# A nanobody against the heat shock protein HslJ

A surface rich in glycine offers a binder exposed backbone and few side chains to grip. The site on heat shock protein HslJ from Taibaiella posed this problem, with glycine-rich strands bordered by loops. All structures and binding effects here were model predictions, which experiments might not reproduce.

Target sequence, possibly a single domain: MRYLLVLSLFALASCSATRQTGKSADTAAKASLKGTVWTLSRIPGTEMEKTRKPVTILLSDTSARYGGYGGCNGYGGDYVLNGDSLKLGEVLATMMACKPGSHTENNFFKALRETNMYQISGDKLLLKNGNTTLAELTRSKKD

Starting nanobody: DVQLVESGGGLVQPGGSLRLSCAASESLDNLILVAWYRQGPGEQRELVAVIFIMGVTTYADSVKGRFTISRDNAKNMVYLLMSNLRPEDTAVYYCNRRKKSPWGQGTQVTVSS

Co-folded model of the target and the binder:
Amino acid sequence: MRYLLVLSLFALASCSATRQTGKSADTAAKASLKGTVWTLSRIPGTEMEKTRKPVTILLSDTSARYGGYGGCNGYGGDYVLNGDSLKLGEVLATMMACKPGSHTENNFFKALRETNMYQISGDKLLLKNGNTTLAELTRSKKD
Amino acid sequence: DVQLVESGGGLVQPGGSLRLSCAASESLDNLILVAWYRQGPGEQRELVAVIFIMGVTTYADSVKGRFTISRDNAKNMVYLLMSNLRPEDTAVYYCNRRKKSPWGQGTQVTVSS
């Protein structure tokens, strides 16, 4: 009689130890696409001028929205994500004049509009169209 | 068909402060951006400040360092805190999600010497 009550309490505690897959962020070694601030490192085939602040993108993990700083203007839009397929849609930005001779914001927004895939390797995010890398980004300081 | 309603305007002395409010009829998470515009007497409407859904802010040069745009998602509110006000800041202030969205009534700010 006494041991049966103790065993049933322990059995319930043991069931709560069920392991979750998909939560093993520490063992995955790479950043998640959503919820991470990414800083633009390179746009292949272009020279990047310095900007007042880092050029960034964040994809919300609570809505299908993204945004950041484009180098001169803030910007945002909607995304669709299915596995490795990523569509960033129309880029909505302010229309403040950039410094004469700057090209980074326009080149970056073009890369966003043309993106249809992504790849993450460690701290790097590649925005891609098919096999073509459109932009390289690095995980920013901790969020 | 998001409704945005401006409030908080008034008469203030040069160097003073004022906070404008923009109340949204639905969740701010459904809006990519909210912007404040102003229109002074005989002037065209001009962009003042923008806040994007991810919290990035952008300001016109004429207000940078004096004005602060912010949002409160729980209250569906966007704010414009105006500090160190000048007579040239006198205008009707509007908030809007995009240029092509309907304009509200606006809220008058008068900075009187």

Residues were numbered sequentially along each chain, without an antibody scheme. The nanobody initially met the target through its Ile32 in CDR1 and several CDR2 residues between Val50 and Thr58. Each candidate was made by mutating the incumbent, the best nanobody so far, and was compared with it.

1. For binding, isoleucine 53 to leucine with tyrosine 59 to arginine presumably left the nanobody on par with the incumbent. In CDR2, Leu53 kept the contact with the target's Arg65 and added Tyr66, while Arg59 grazed the target's Met96, where tyrosine had made no lasting contact. These additions brought no net gain, and neither mutation was kept.

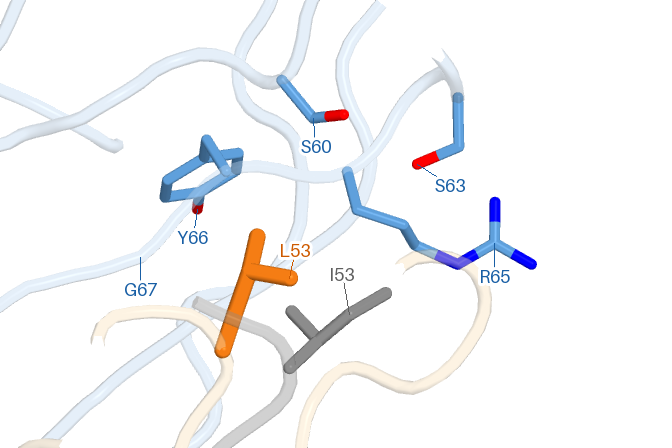
Isoleucine 53 to leucine near the target's Arg65 and Tyr66, with the old side chain gray, the new one orange and target residues blue. Only one of the repeated predictions is pictured each time, with dashes for its possible hydrogen bonds; the description keeps to bonds found in a majority of the models.

2. Phenylalanine 52 to glycine with valine 56 to leucine was a large predicted setback. The binder's Phe52 had covered the target's Gly74, Tyr75, Ala93 and Thr94, and its Val56 had rested on Tyr69 and Gly74. The candidate could not be placed reliably on the target. Losing the ring was a plausible cause, although leucine might have contributed.

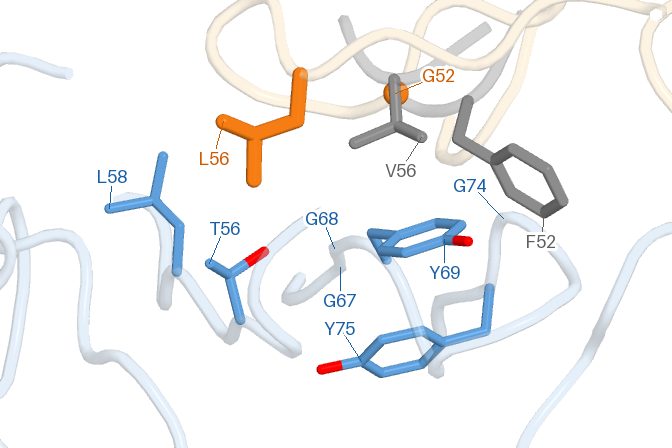
Phenylalanine 52 to glycine and valine 56 to leucine, by the target's Tyr69, Gly74 and Tyr75.

3. The variant with phenylalanine 52 to tyrosine and arginine 98 to aspartate was predicted to bind far less tightly than the incumbent. No dependable binding mode emerged. Tyrosine added a hydroxyl to a ring that had lain against the target, and aspartate reversed the charge of a CDR3 residue that had only brushed the target's Leu92. Either could have been responsible.

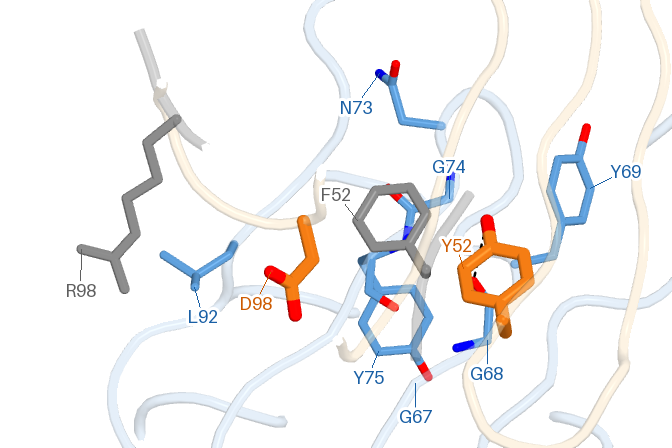
Phenylalanine 52 to tyrosine and arginine 98 to aspartate, with the target's Gly74, Tyr75 and Leu92.

4. Phenylalanine 52 to glycine alone presumably made the nanobody an inferior binder. Its position on the target again became uncertain, suggesting that the ring's broad contact around the target's Gly74 and Tyr75 helped to seat it. The decline was milder than in candidate 2, so leucine at binder position 56 had probably added a penalty there.

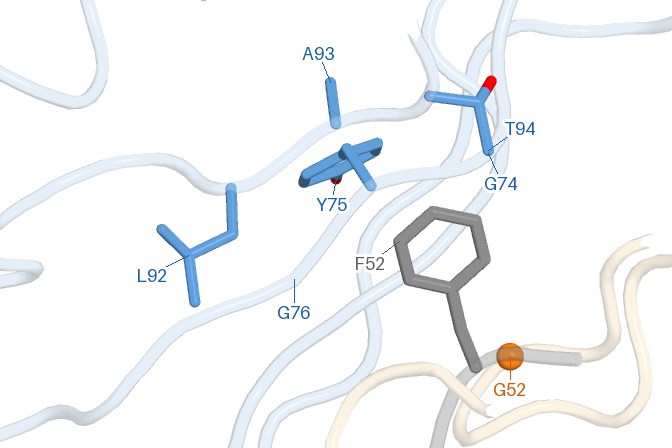
Phenylalanine 52 to glycine beside the target's Gly74, Tyr75, Ala93 and Thr94.

5. Isoleucine 32 to leucine was a computed setback for binding. The binder's Ile32 had sat over the target's Gly76 and Gly77, between Arg65 and Leu92, whereas leucine yielded no trustworthy arrangement. The two isomers differ in where they branch, so shape apparently mattered beyond hydrophobicity.

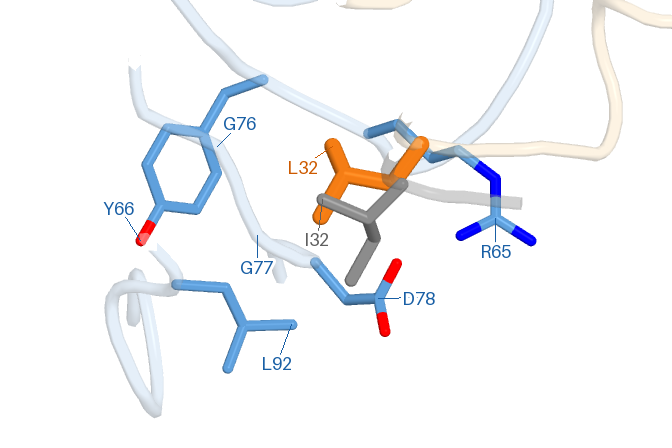
Isoleucine 32 to leucine among the target's Arg65, Gly76, Gly77 and Leu92.

6. With asparagine 30 to leucine and threonine 58 to tryptophan, the modelled complex was about as tight as the incumbent's. In CDR1, a glancing contact with the target's Arg65 became a hydrogen bond from the binder's backbone, which required no particular side chain. Trp58, despite its bulk, met the same target residues as threonine, Thr94 and Met96. Neither mutation was retained.

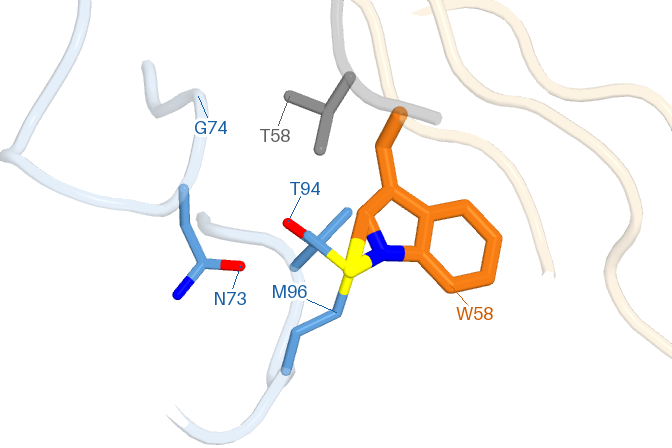
Threonine 58 to tryptophan near the target's Thr94 and Met96.

7. Lysine 99 to phenylalanine presumably made the nanobody a superior binder. The CDR3 lysine had formed no persistent contact, while the ring lightly touched the target's Ala93 and Thr94. An apolar group may have suited their methyl groups better than a charge did, though such faint contacts explained the gain only partly. This candidate became the incumbent.

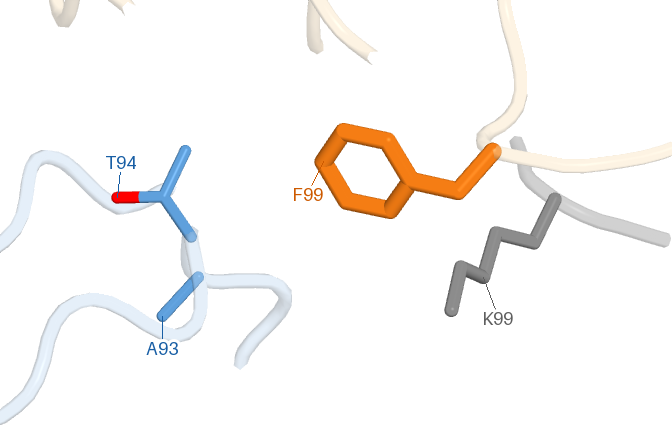
Lysine 99 to phenylalanine beside the target's Ala93 and Thr94.

8. Phenylalanine 99 to methionine was predicted to be roughly neutral for binding. Methionine still skimmed the target's Ala93, though no longer Thr94. A long apolar side chain could apparently stand in for the ring, but the incumbent kept Phe99.

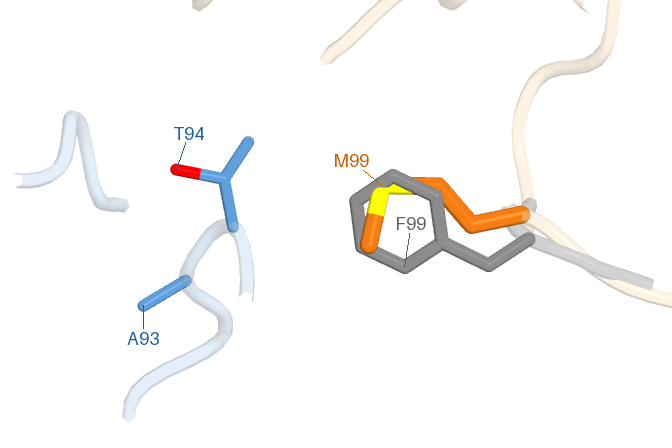
Phenylalanine 99 to methionine near the target's Ala93 and Thr94.

9. The phenylalanine 99 to isoleucine variant was expected to bind less tightly than the incumbent. Both light contacts, with the target's Ala93 and Thr94, disappeared. Isoleucine is hydrophobic but shorter and branched near the backbone, so it probably lacked the reach of phenylalanine or methionine.

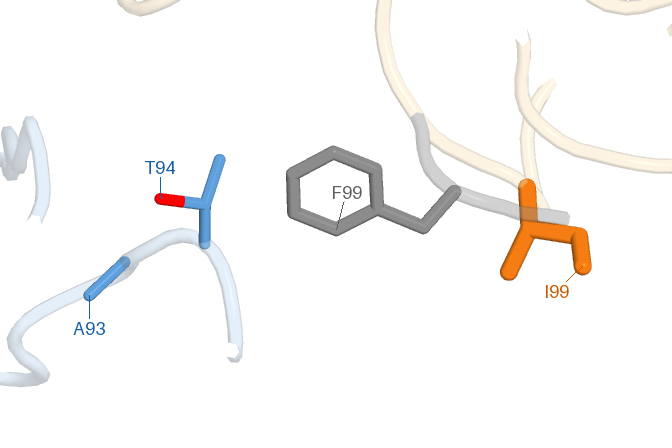
Phenylalanine 99 to isoleucine, shown with the target's Ala93 and Thr94.

10. Threonine 58 to methionine presumably left the nanobody superior to the incumbent in binding. This CDR2 residue retained its contacts with the target's Thr94 and Met96 and extended them to Asn73 and Gly74. A slender, flexible chain seemingly reached surface that neither threonine nor the rigid tryptophan had covered. Met58 joined Phe99 in the new incumbent.

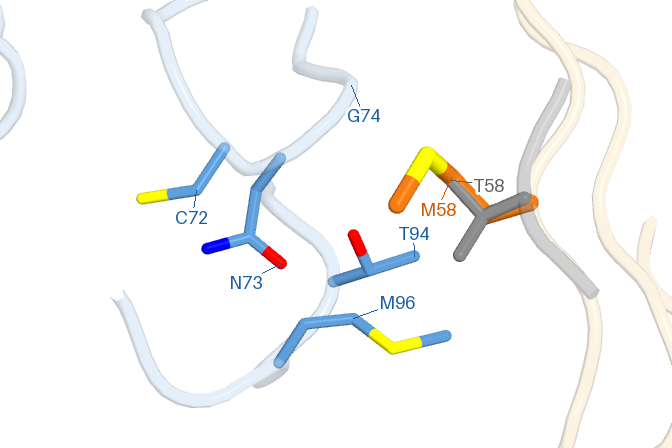
Threonine 58 to methionine among the target's Asn73, Gly74, Thr94 and Met96.

11. Aspartate 29 to asparagine with valine 56 to isoleucine was a predicted setback. The binder's backbone at position 29 kept its hydrogen bond to the target's Ser63. Its Val56 had by then been lying against the target's Gly68 and Tyr69, but the larger isoleucine met only Gly68. Either that lost contact or the removal of the negative charge might have caused the decline.

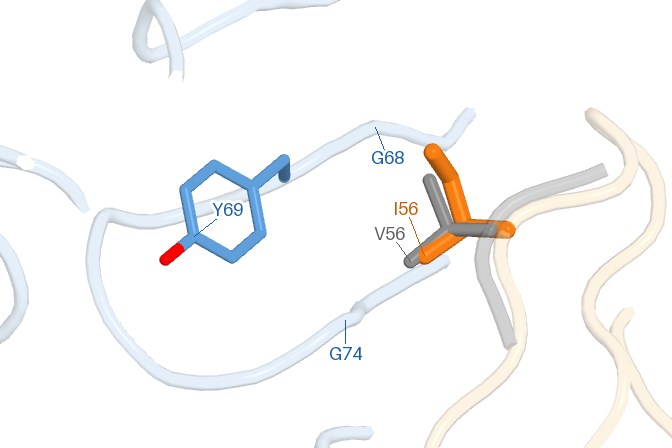
Valine 56 to isoleucine near the target's Gly68 and Tyr69.

12. The methionine 58 to arginine variant was computed to bind less tightly than the incumbent. Arginine formed a hydrogen bond to the backbone of the target's Cys72 and still contacted Thr94 and Met96, but it gave up Asn73 and Gly74. The new bond probably could not repay the lost packing and the cost of drawing a charge out of water.

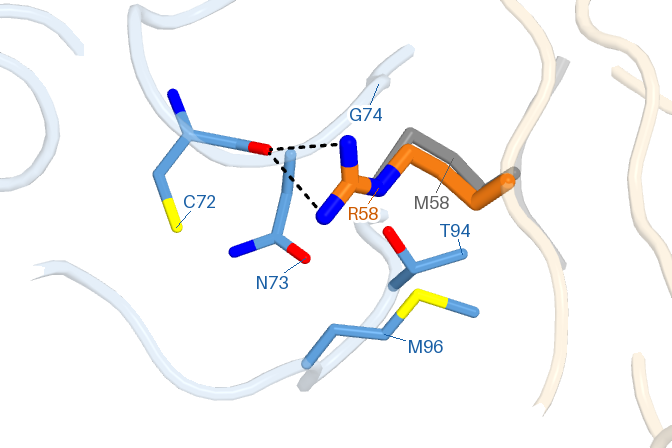
Methionine 58 to arginine by the target's Cys72, Asn73, Gly74, Thr94 and Met96.

13. Isoleucine 32 to valine with valine 50 to phenylalanine presumably made the nanobody a far inferior binder. The complex could not be modelled with confidence. One mutation removed a carbon from the contact around the target's Gly76 and Gly77, and the other put a ring where valine had met the target's Thr94. A gap, crowding or both could have resulted.

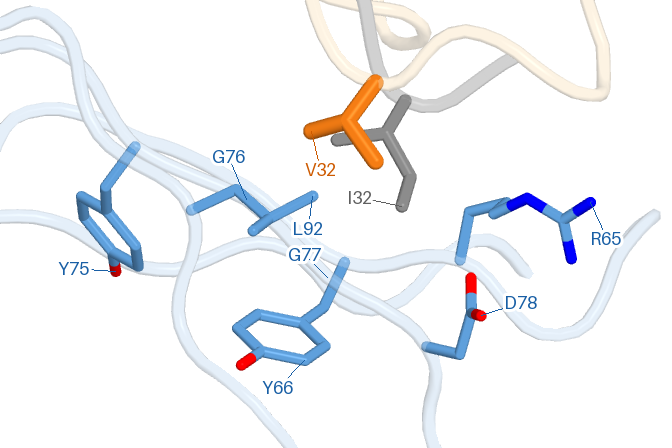
Isoleucine 32 to valine near the target's Arg65, Gly76, Gly77 and Leu92.

14. Isoleucine 32 to leucine, now alongside Met58 and Phe99, was a severe predicted setback. The fit against the target's Arg65, Gly76, Gly77 and Leu92 once more gave way to an uncertain placement. Gains elsewhere had evidently not relaxed this position's apparent demand for shape.

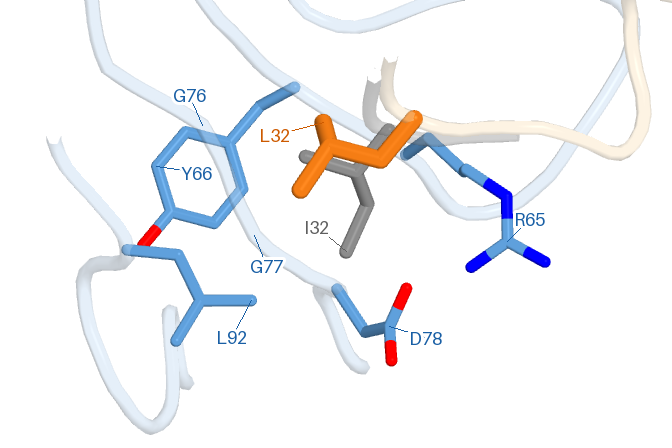
Isoleucine 32 to leucine, with the target's Arg65, Gly76, Gly77 and Leu92.

15. The variant with isoleucine 53 to phenylalanine and arginine 98 to asparagine was predicted to bind far more tightly than the incumbent. Isoleucine had touched only the target's Arg65, whereas the ring also covered Ser60, Tyr66 and Gly67, as might suit a flat group on a glycine-rich strand. Asn98 settled against the target's Leu92, where arginine had by then lacked a stable contact, and the binder's Phe99 reached Leu92 too. The binder's Phe52 lost the target's Ala93, and its Met54 lost Leu58. The credit could not be divided, and both mutations entered the incumbent.

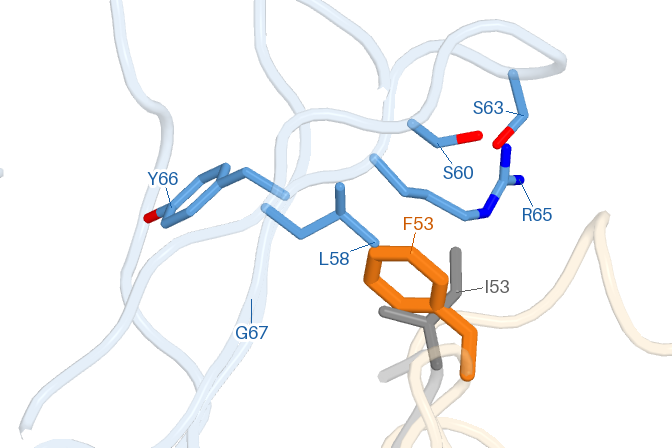
Isoleucine 53 to phenylalanine by the target's Ser60, Arg65, Tyr66 and Gly67.

16. Isoleucine 32 to phenylalanine presumably rendered the nanobody far inferior in binding. The ring kept the target's Arg65 and Gly76 but lost Gly77 and Leu92. The binder's Met54 regained the target's Leu58, while the backbone hydrogen bond from its Asp29 to the target's Ser63 broke. A poor fit at one position seemed to have shifted the wider interface.

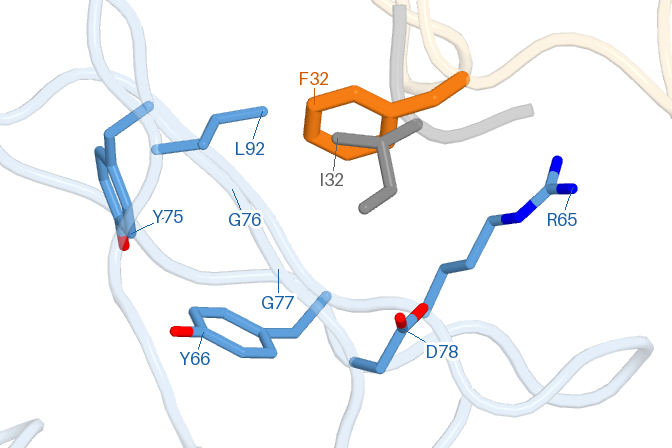
Isoleucine 32 to phenylalanine among the target's Arg65, Gly76, Gly77 and Leu92.

17. Phenylalanine 52 to glutamine was a large computed setback. The ring had rested on the target's Gly74, Tyr75, Gly76 and Thr94, but glutamine merely grazed Gly67, Gly68 and Tyr75. The binder's Asp29 lost its bond to the target's Ser63 and its Met58 lost Thr94, although its Met54 recovered Leu58. A flexible amide apparently could not replace a flat apolar face.

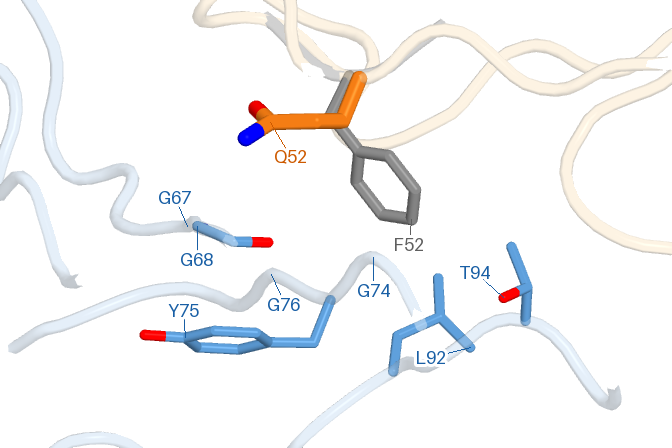
Phenylalanine 52 to glutamine near the target's Gly67, Gly68, Gly74, Tyr75 and Thr94.

18. The phenylalanine 99 to aspartate variant was expected to bind less tightly than the incumbent. The ring had been lying against the target's Leu92 and Ala93, and aspartate made no sustained contact. It was probably too short and too polar for these hydrocarbon side chains.

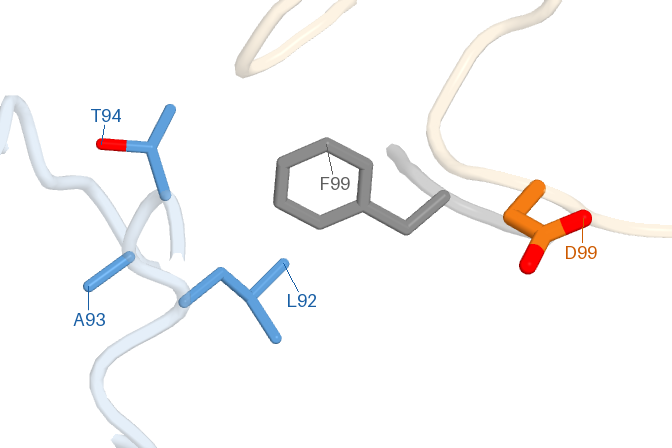
Phenylalanine 99 to aspartate beside the target's Leu92 and Ala93.

The best design was candidate 15, carrying Phe53, Met58, Asn98 and Phe99. Its interface was modelled with confidence, and it was predicted to bind far better than the starting nanobody.

Final sequence: DVQLVESGGGLVQPGGSLRLSCAASESLDNLILVAWYRQGPGEQRELVAVIFFMGVTMYADSVKGRFTISRDNAKNMVYLLMSNLRPEDTAVYYCNRNFKSPWGQGTQVTVSS

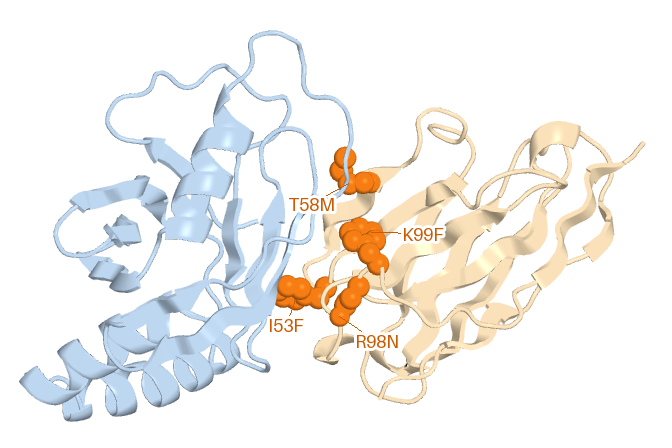
The final complex, with the target pale blue, the binder pale orange and side chains that differ from the start as orange spheres.

The predictions favored broad, mostly apolar packing over the target's glycine-rich strands. The binder's Ile32, over the target's Gly76 and Gly77, and its Phe52, along Gly74 to Gly76, appeared to anchor the interface, since every candidate altering either fared worse. Around them, the models preferred a flexible methionine at binder position 58, reaching the target's Asn73 and Gly74, and a long apolar side chain at 99, near the target's Leu92 and Ala93. Phe53 and Asn98 were favored as a pair, and the binder's backbone at 29 and 30 supplied hydrogen bonds to the target's Ser63 and Arg65. The predictions argued against reshaping either anchor, against arginine at 58 and against short or charged side chains at 99. Less certainly, they also disfavored enlarging the binder's Val50 or Val56.